# Fitting a nanobody to thioredoxin domain-containing protein 17

The chemical problem at this site was that polar and hydrophobic groups lay side by side. On thioredoxin domain-containing protein 17 from Lymnaeoidea, strands bearing serine, threonine and histidine adjoined a helical stretch of mixed aliphatic and charged residues, along with a partly acidic loop. A binder had to cover the greasy parts without stranding polar groups away from water or a hydrogen-bond partner.

Target sequence: MNMVRTISVHGYEALTKALSGIQGSVYILFSGSQDEYGVSWCPDCVKAEPVINKNLEKAPSDATFIHCHVGDRNYWKKQDNEFRKDPKFLVKCVPTLLKFGSPQRLEEEQLFKDDLIQMMFEED

Starting nanobody (VHH): QVQLQESGGGLVQAGGSLRLSCAASEHTVTFDRMGWFRQAPGKEREFVAAIDTSLGRTYYADSVKGRFTISRDNAKRTQYLQMSSLKPEDTAVYYCAAAVFGLVPRLPEAYDYWGQGTQVTVSS

Modelled complex:
Amino acid sequence: MNMVRTISVHGYEALTKALSGIQGSVYILFSGSQDEYGVSWCPDCVKAEPVINKNLEKAPSDATFIHCHVGDRNYWKKQDNEFRKDPKFLVKCVPTLLKFGSPQRLEEEQLFKDDLIQMMFEED
Amino acid sequence: QVQLQESGGGLVQAGGSLRLSCAASEHTVTFDRMGWFRQAPGKEREFVAAIDTSLGRTYYADSVKGRFTISRDNAKRTQYLQMSSLKPEDTAVYYCAAAVFGLVPRLPEAYDYWGQGTQVTVSS
Repeated sequence: MNMVRTISVHGYEALTKALSGIQGSVYILFSGSQDEYGVSWCPDCVKAEPVINKNLEKAPSDATFIHCHVGDRNYWKKQDNEFRKDPKFLVKCVPTLLKFGSPQRLEEEQLFKDDLIQMMFEED
Repeated sequence: QVQLQESGGGLVQAGGSLRLSCAASEHTVTFDRMGWFRQAPGKEREFVAAIDTSLGRTYYADSVKGRFTISRDNAKRTQYLQMSSLKPEDTAVYYCAAAVFGLVPRLPEAYDYWGQGTQVTVSS
């Protein structure tokens, strides 16, 4: 079974470094980072995880799927954080799934919908 | 296809030790978290231990903390559960599990792939 290549990065610098080395289509999921107990501070990210993972097999097999942990809640609350400012991302909320270099994105409750995730992976 | 294979279960006297192993098949999917769960007859599957594959953080159920140690050999794609000071209450089928996103370590629903289980029996 051909699965999309997946990688995890922690923080803005790791994301930008990973992107510089990747060819082809890239999908990026932005989630709240885990606390010391290993639990994400983002309840909607936790709820979205099983739905997104169930649909990963629908992603193009030649694409890369990046799971980006944005940082702790205090960092994320800062309206001038790097993810919110960078014109390549302009992330307003978590969870956000976007296709890098494209206006296509799904935010928050949209990521609880199998059909929307599937449509995003199917669009060129 | 991702397949997980447990080994190392068996019969042991109370106070004894066992080491469980879990090997993952070769594939393109990267897991954020690997874990162990167990199920005794007539009970719900319960969390035992987990490890973050990139961050290296470990998580344990209170009932096993200080007695069990989870570890991982990334080169062999194998995780281990070292169990010491075993008690009859530890008797169960032990399951290896893997999660692609790893946002909640203690919930079985957060794990995407499961092994078939290996029996551990601790005699008094």

All structures and binding changes here came from computational prediction, and none was measured in the lab. Residues are numbered sequentially along each chain, without an antibody numbering scheme.

In the starting model, CDR1 lay against the target's N-terminal strand, CDR2 met target H10 and the loop around Y37, and CDR3 reached across to the helical stretch. Each trial was made from the running best and compared with it.

## Trial 1: F101Y

The first substitution modeled was F101Y, in CDR3, and it appeared to impair binding. F101 had nestled among target L29, E49, I52, N53, L56, F65 and H67. The variant could not be placed reliably, so its contacts were unknown, but burying an added hydroxyl in that partly hydrophobic pocket may have been costly. F101 stayed.

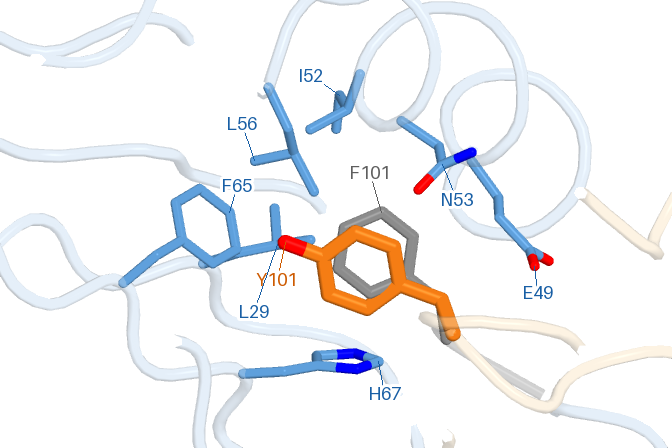
F101Y laid onto the earlier pose near target L29, I52, F65 and H67, with the old side chain gray, the new one orange and target residues blue. Here and below, any dashes link polar atoms that lie close in one sampled model; a bond that most other predictions lack is treated as absent in the text.

## Trial 2: T28N

For the CDR1 variant T28N, the computed verdict was inconsequential. Threonine and asparagine both only grazed target M3, V4, R5 and T6. Exchanging small polar residues at such a loose contact apparently changed little, and T28 was retained.

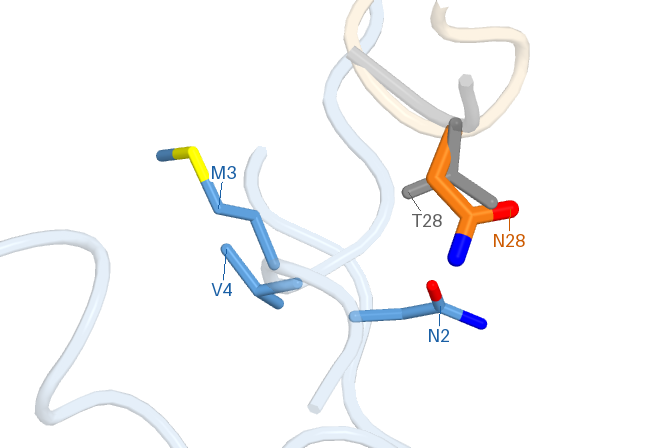
T28N beside target N2, M3 and V4.

## Trial 3: D32Y

Swapping in D32Y was predicted to leave the nanobody a weaker binder. D32, in CDR1, had hydrogen-bonded to target S8, whereas the tyrosine variant gave no trustworthy pose. A bulky neutral ring was plausibly a poor replacement for a carboxylate against this polar strand, and it was dropped.

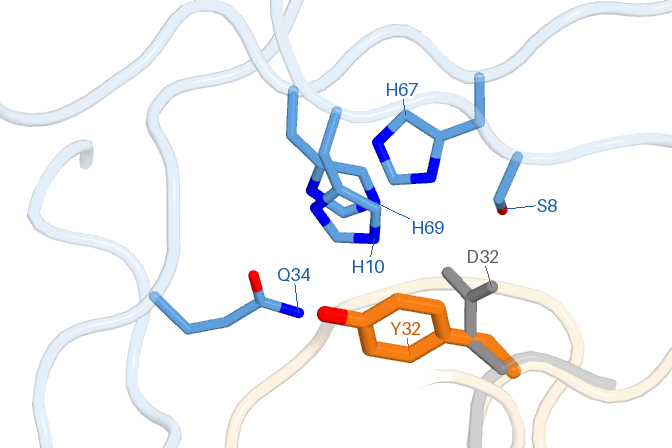
D32Y laid onto the earlier pose, with target S8, H10, Q34, H67 and H69.

## Trial 4: G102Q

After G102Q, in CDR3, the binder was expected to hold on about as tightly as the running best. Position 102 hydrogen-bonded to target Q34 through its backbone, which glutamine could do as well as glycine.

Shifts elsewhere may have canceled out. For example, binder R33 traded target G38 for Q34, and binder L103 gained packing on target P50, while binder T30 lost a bond to the backbone of target T6. G102 stayed.

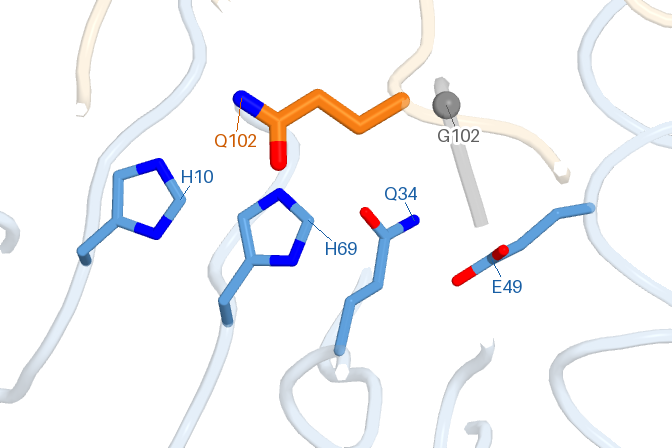
G102Q with target H10, Q34, E49 and H69.

## Trial 5: P105H

Per the model, P105H probably lowered affinity. This CDR3 proline had rested on target G38 and V39, and with histidine the binding arrangement became uncertain. Either the loss of proline's backbone restraint or the larger, more polar ring could have been responsible. Proline was kept.

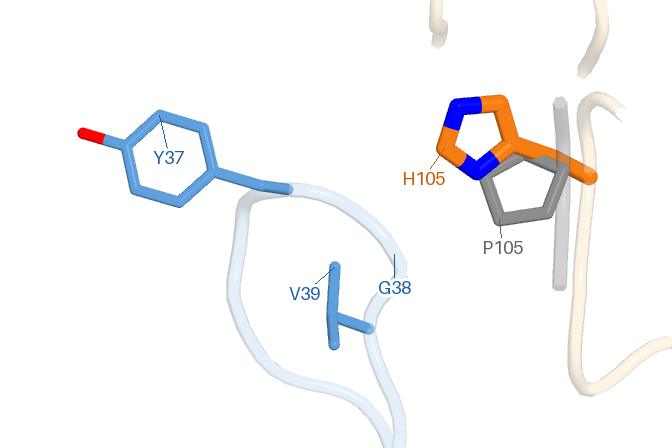
P105H next to target Y37, G38 and V39.

## Trial 6: F101L

Modeled next was F101L, which appeared to enhance binding. Leucine preserved the phenylalanine's packing except on target L56, and its backbone gained a hydrogen bond to target N53. Neighboring binder V100 now covered target L56 and T6, and binder D112 no longer sat close to the like charge of target E49.

A smaller hydrophobic residue may have let CDR3 settle more comfortably while still filling the pocket. This variant became the running best.

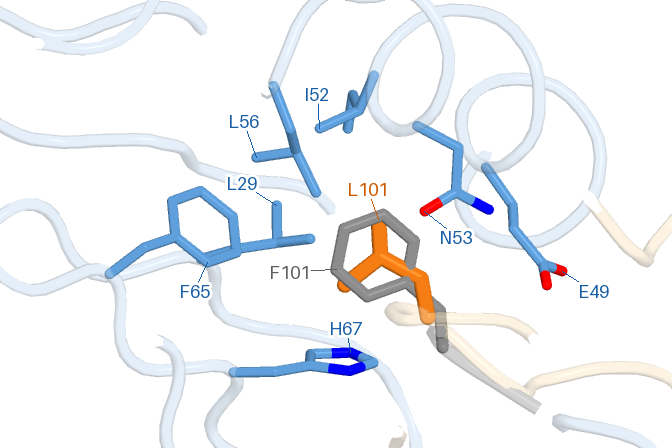
F101L among target L29, E49, I52, N53, L56, F65 and H67.

## Trial 7: D32E

The predicted verdict on D32E was beneficial. In the running best, aspartate hydrogen-bonded to target S8 and H67. Glutamate kept those bonds, reached target H69 as well, and packed against S8 and H67. Its extra methylene probably carried the carboxylate farther into this cluster of hydrogen-bond donors. Although binder L101 lost touch with target F65, E32 was carried forward.

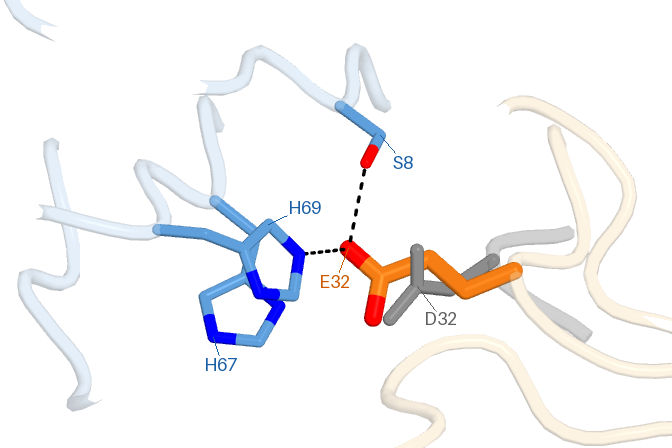
D32E facing target S8, H67 and H69.

## Trial 8: Y59A

Putting Y59A into CDR2 was predicted to make a weaker binder. The tyrosine had lain against target Y37 and G38, while alanine made no lasting contact. Binder R33 and L103 also lost hydrogen bonds to that target loop, and binder L55 came off target H10.

New bonds from binder A110 and D112 to the target helix evidently did not compensate. The ring seemed to help seat the binder against the loop, and Y59 stayed.

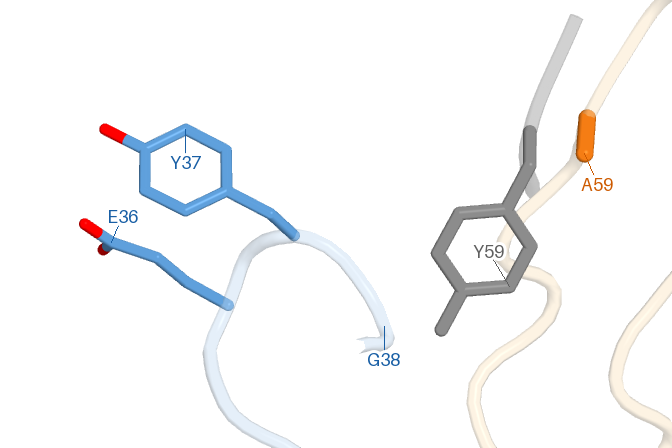
Y59A beside target E36, Y37 and G38.

## Trial 9: S54T

With S54T, also in CDR2, the modeled grip was about as tight as that of the running best. Serine had hydrogen-bonded to target H10, which threonine only brushed. That bond may have been worth little, as is common where water can substitute. S54 was retained.

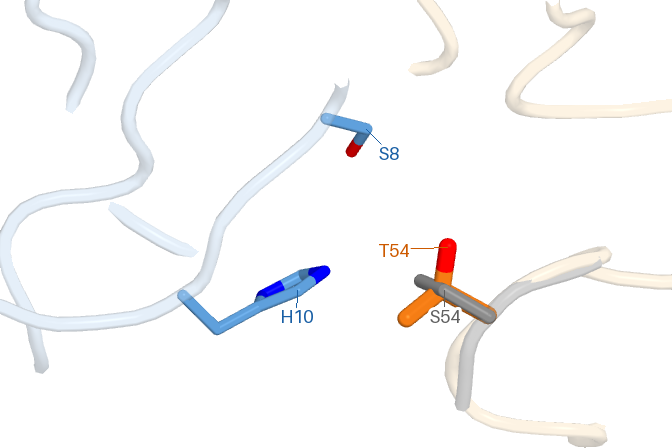
S54T near target S8 and H10.

## Trial 10: V29L

According to the model, V29L in CDR1 probably boosted affinity. Valine had touched target M3, and the longer leucine spanned both M3 and T6. Next door, binder T28 gained hydrogen bonds to the backbone of target M3 and V4. Better hydrophobic packing may thus have helped align CDR1 with the target's N-terminal segment. V29L joined the running best.

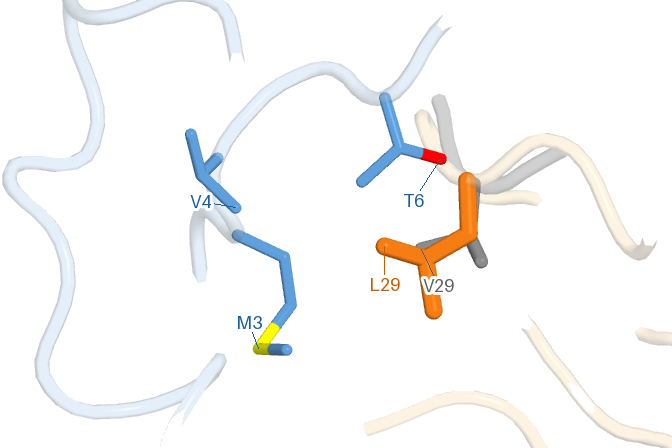
V29L with target M3, V4 and T6.

## Trial 11: E32D

Here the reversion E32D was modeled, and it appeared to impair binding. Aspartate still hydrogen-bonded to target S8 and H67, but lost the packing against them and the bond to target H69. This mirrored trial 7 and supported the inference that reach mattered, since the charge was the same. E32 remained.

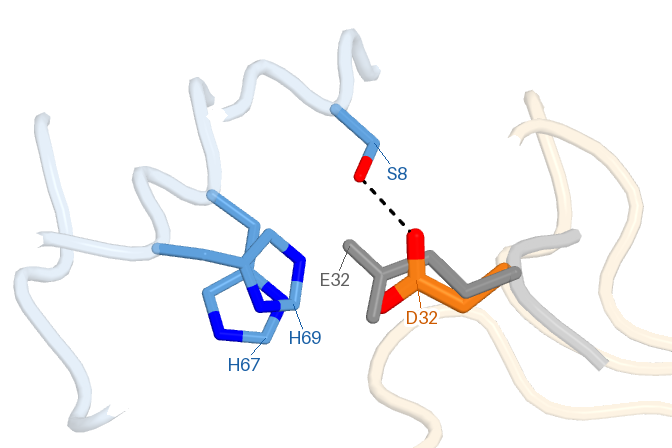
E32D facing target S8, H67 and H69.

## Trial 12: L29F

The binder's L29F variant was computed to be inconsequential. Phenylalanine kept leucine's contacts with target M3 and T6 and extended to target L56. The contacts did not explain why the added packing brought no benefit. Leucine stayed in the running best.

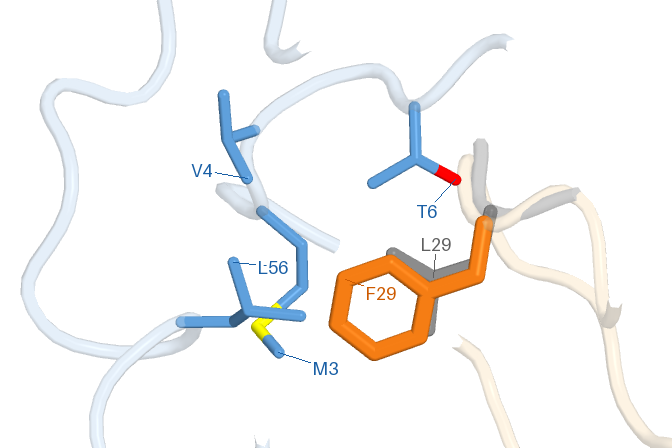
Binder L29F with target M3, V4, T6 and L56.

## Trial 13: T28I

Swapping in T28I was expected to weaken binding. By now T28 hydrogen-bonded to the backbone of target M3 and V4, packed against target R5 and paired backbone to backbone with target T6. Isoleucine merely leaned on target M3, and binder L29 lost its contact with target T6.

Both side chains are beta-branched, but isoleucine is larger and lacks the hydroxyl, which probably undid this network despite some new CDR3 contacts. The neutral T28N result had come before the network formed, and with a polar replacement. T28 was kept.

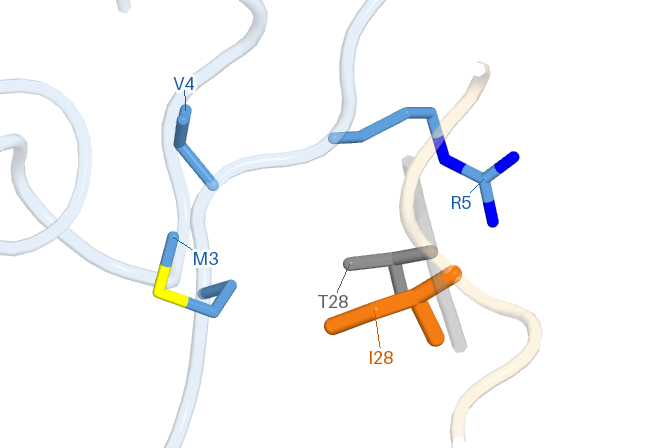
T28I alongside target M3, V4 and R5.

## Trial 14: R57G+L101H

Per the model, R57G+L101H probably lowered affinity by a large margin. R57, in CDR2, had hydrogen-bonded to the backbone of target D35, and binder L101 had occupied the pocket formed by target L29, E49, I52, N53 and H67. No dependable pose emerged for the variant.

Glycine removed a positive side chain from beside an acidic loop, and histidine put a polar ring where tyrosine had also fared badly. Either or both could have caused the loss, and neither was carried forward.

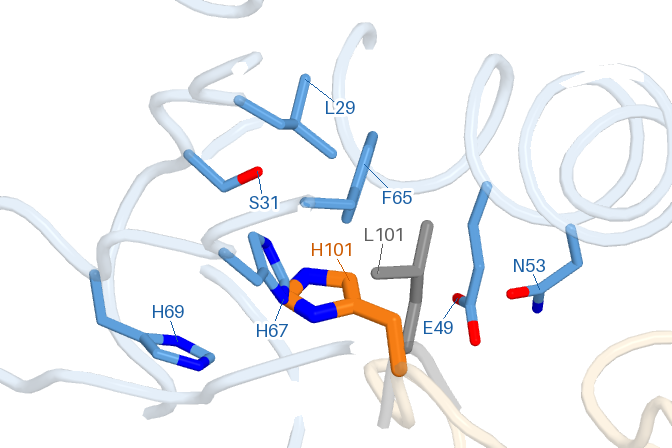
L101H laid onto the earlier pose, with target L29, E49, N53, F65 and H67 among the residues drawn.

## Trial 15: L103T

After L103T, in CDR3, the binder was predicted to hold on more tightly than the running best. Leucine had packed against target S40, C45, V46, E49 and H67, with backbone hydrogen bonds to S40 and E49. Threonine rested only on target E49 and P50. Meanwhile, binder R33 gained a hydrogen bond to target Q34, and binder V104 moved from target V46 to V39.

The shrunken contact at position 103 did not itself explain the gain, though a small polar residue may have suited the vicinity of target E49 or let the loop relax. T103 entered the running best.

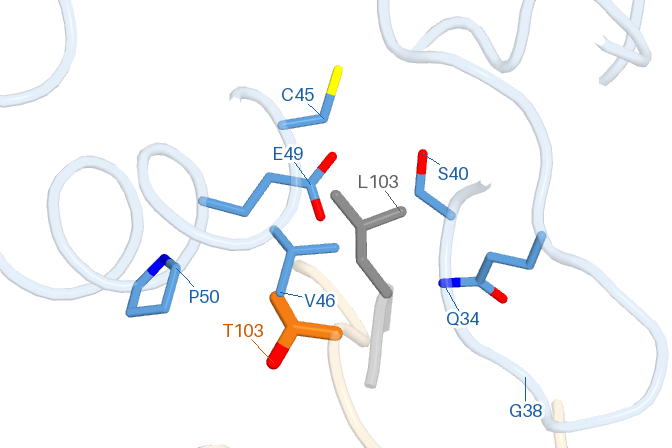
L103T among target Q34, G38, S40, C45, V46, E49 and P50.

## Trial 16: Y59F+D112S

The pair modeled in this case was Y59F+D112S, and it appeared to enhance binding. F59 lay on target Y37 and G38 as tyrosine had, suggesting that this contact needed the ring but not the hydroxyl. In CDR3, D112 had hydrogen-bonded to and packed against target N53, whereas serine only skimmed target N53 and K54.

Shedding a hydroxyl or a charge might have reduced the cost of displacing water, but neither substitution was tried alone, so the credit could not be assigned. Both were carried forward.

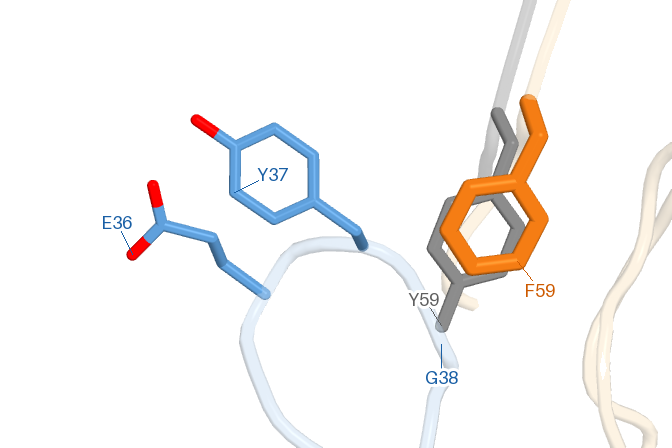
Y59F beside target E36, Y37 and G38.

## Trial 17: V100Y

For V100Y, in CDR3, the computed verdict was detrimental. Valine had bridged target T6 and L56, and tyrosine kept only L56. Binder L101 regained target F65, but binder T28 lost its hydrogen bonds to target V4 and T6 and its packing on R5. The large ring may have nudged CDR1 away from the strand. V100 stayed.

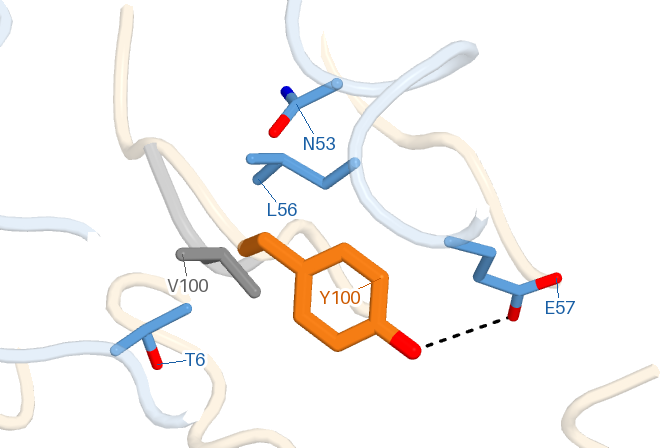
V100Y near target T6, N53, L56 and E57.

## The overall best design

The best design came from trial 16 and carried V29L+D32E+Y59F+F101L+L103T+D112S. It was predicted to bind far better than the starting nanobody, with a confidently modeled interface.

Final sequence: QVQLQESGGGLVQAGGSLRLSCAASEHTLTFERMGWFRQAPGKEREFVAAIDTSLGRTFYADSVKGRFTISRDNAKRTQYLQMSSLKPEDTAVYYCAAAVLGTVPRLPEAYSYWGQGTQVTVSS

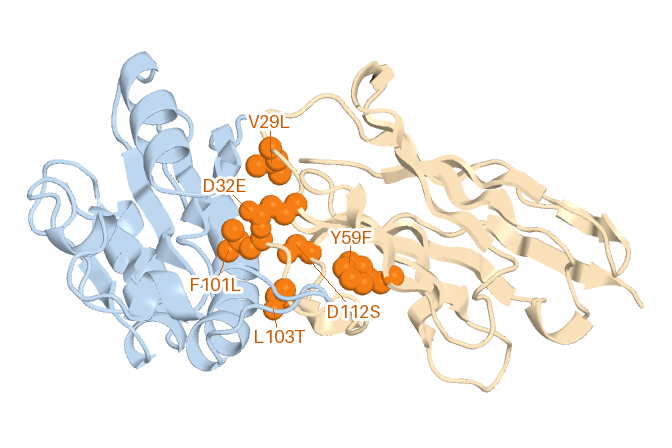
The whole final complex, with the target pale blue, the binder pale orange and side chains that differ from the start as orange spheres.

## What this target wants from a binder

Along the target's strands, the predictions favored a CDR1 with well-placed polar groups: threonine at 28 to bond with the target backbone, and glutamate at 32 to reach target S8, H67 and H69. Between them, binder position 29 did best with a hydrophobic residue larger than valine, with leucine and phenylalanine about equal.

Toward the helix, they favored compact side chains in CDR3, namely valine at 100, leucine in the pocket at 101 and threonine at 103. Against the target loop around Y37 and G38, they favored an aromatic ring at binder position 59 and proline at 105. Binder F59 and S112 were supported only as a pair, and the substitutions tried at 54 and 102 made little difference.

The binder changes to avoid, on these predictions, were polar rings at 101, tyrosine at 32 or 100, histidine at 105, isoleucine at 28, shortening the acid at 32 and removing the ring at 59. Overall, matching a side chain's length and polarity to its surroundings was a better guide to predicted binding than adding bulk or contacts.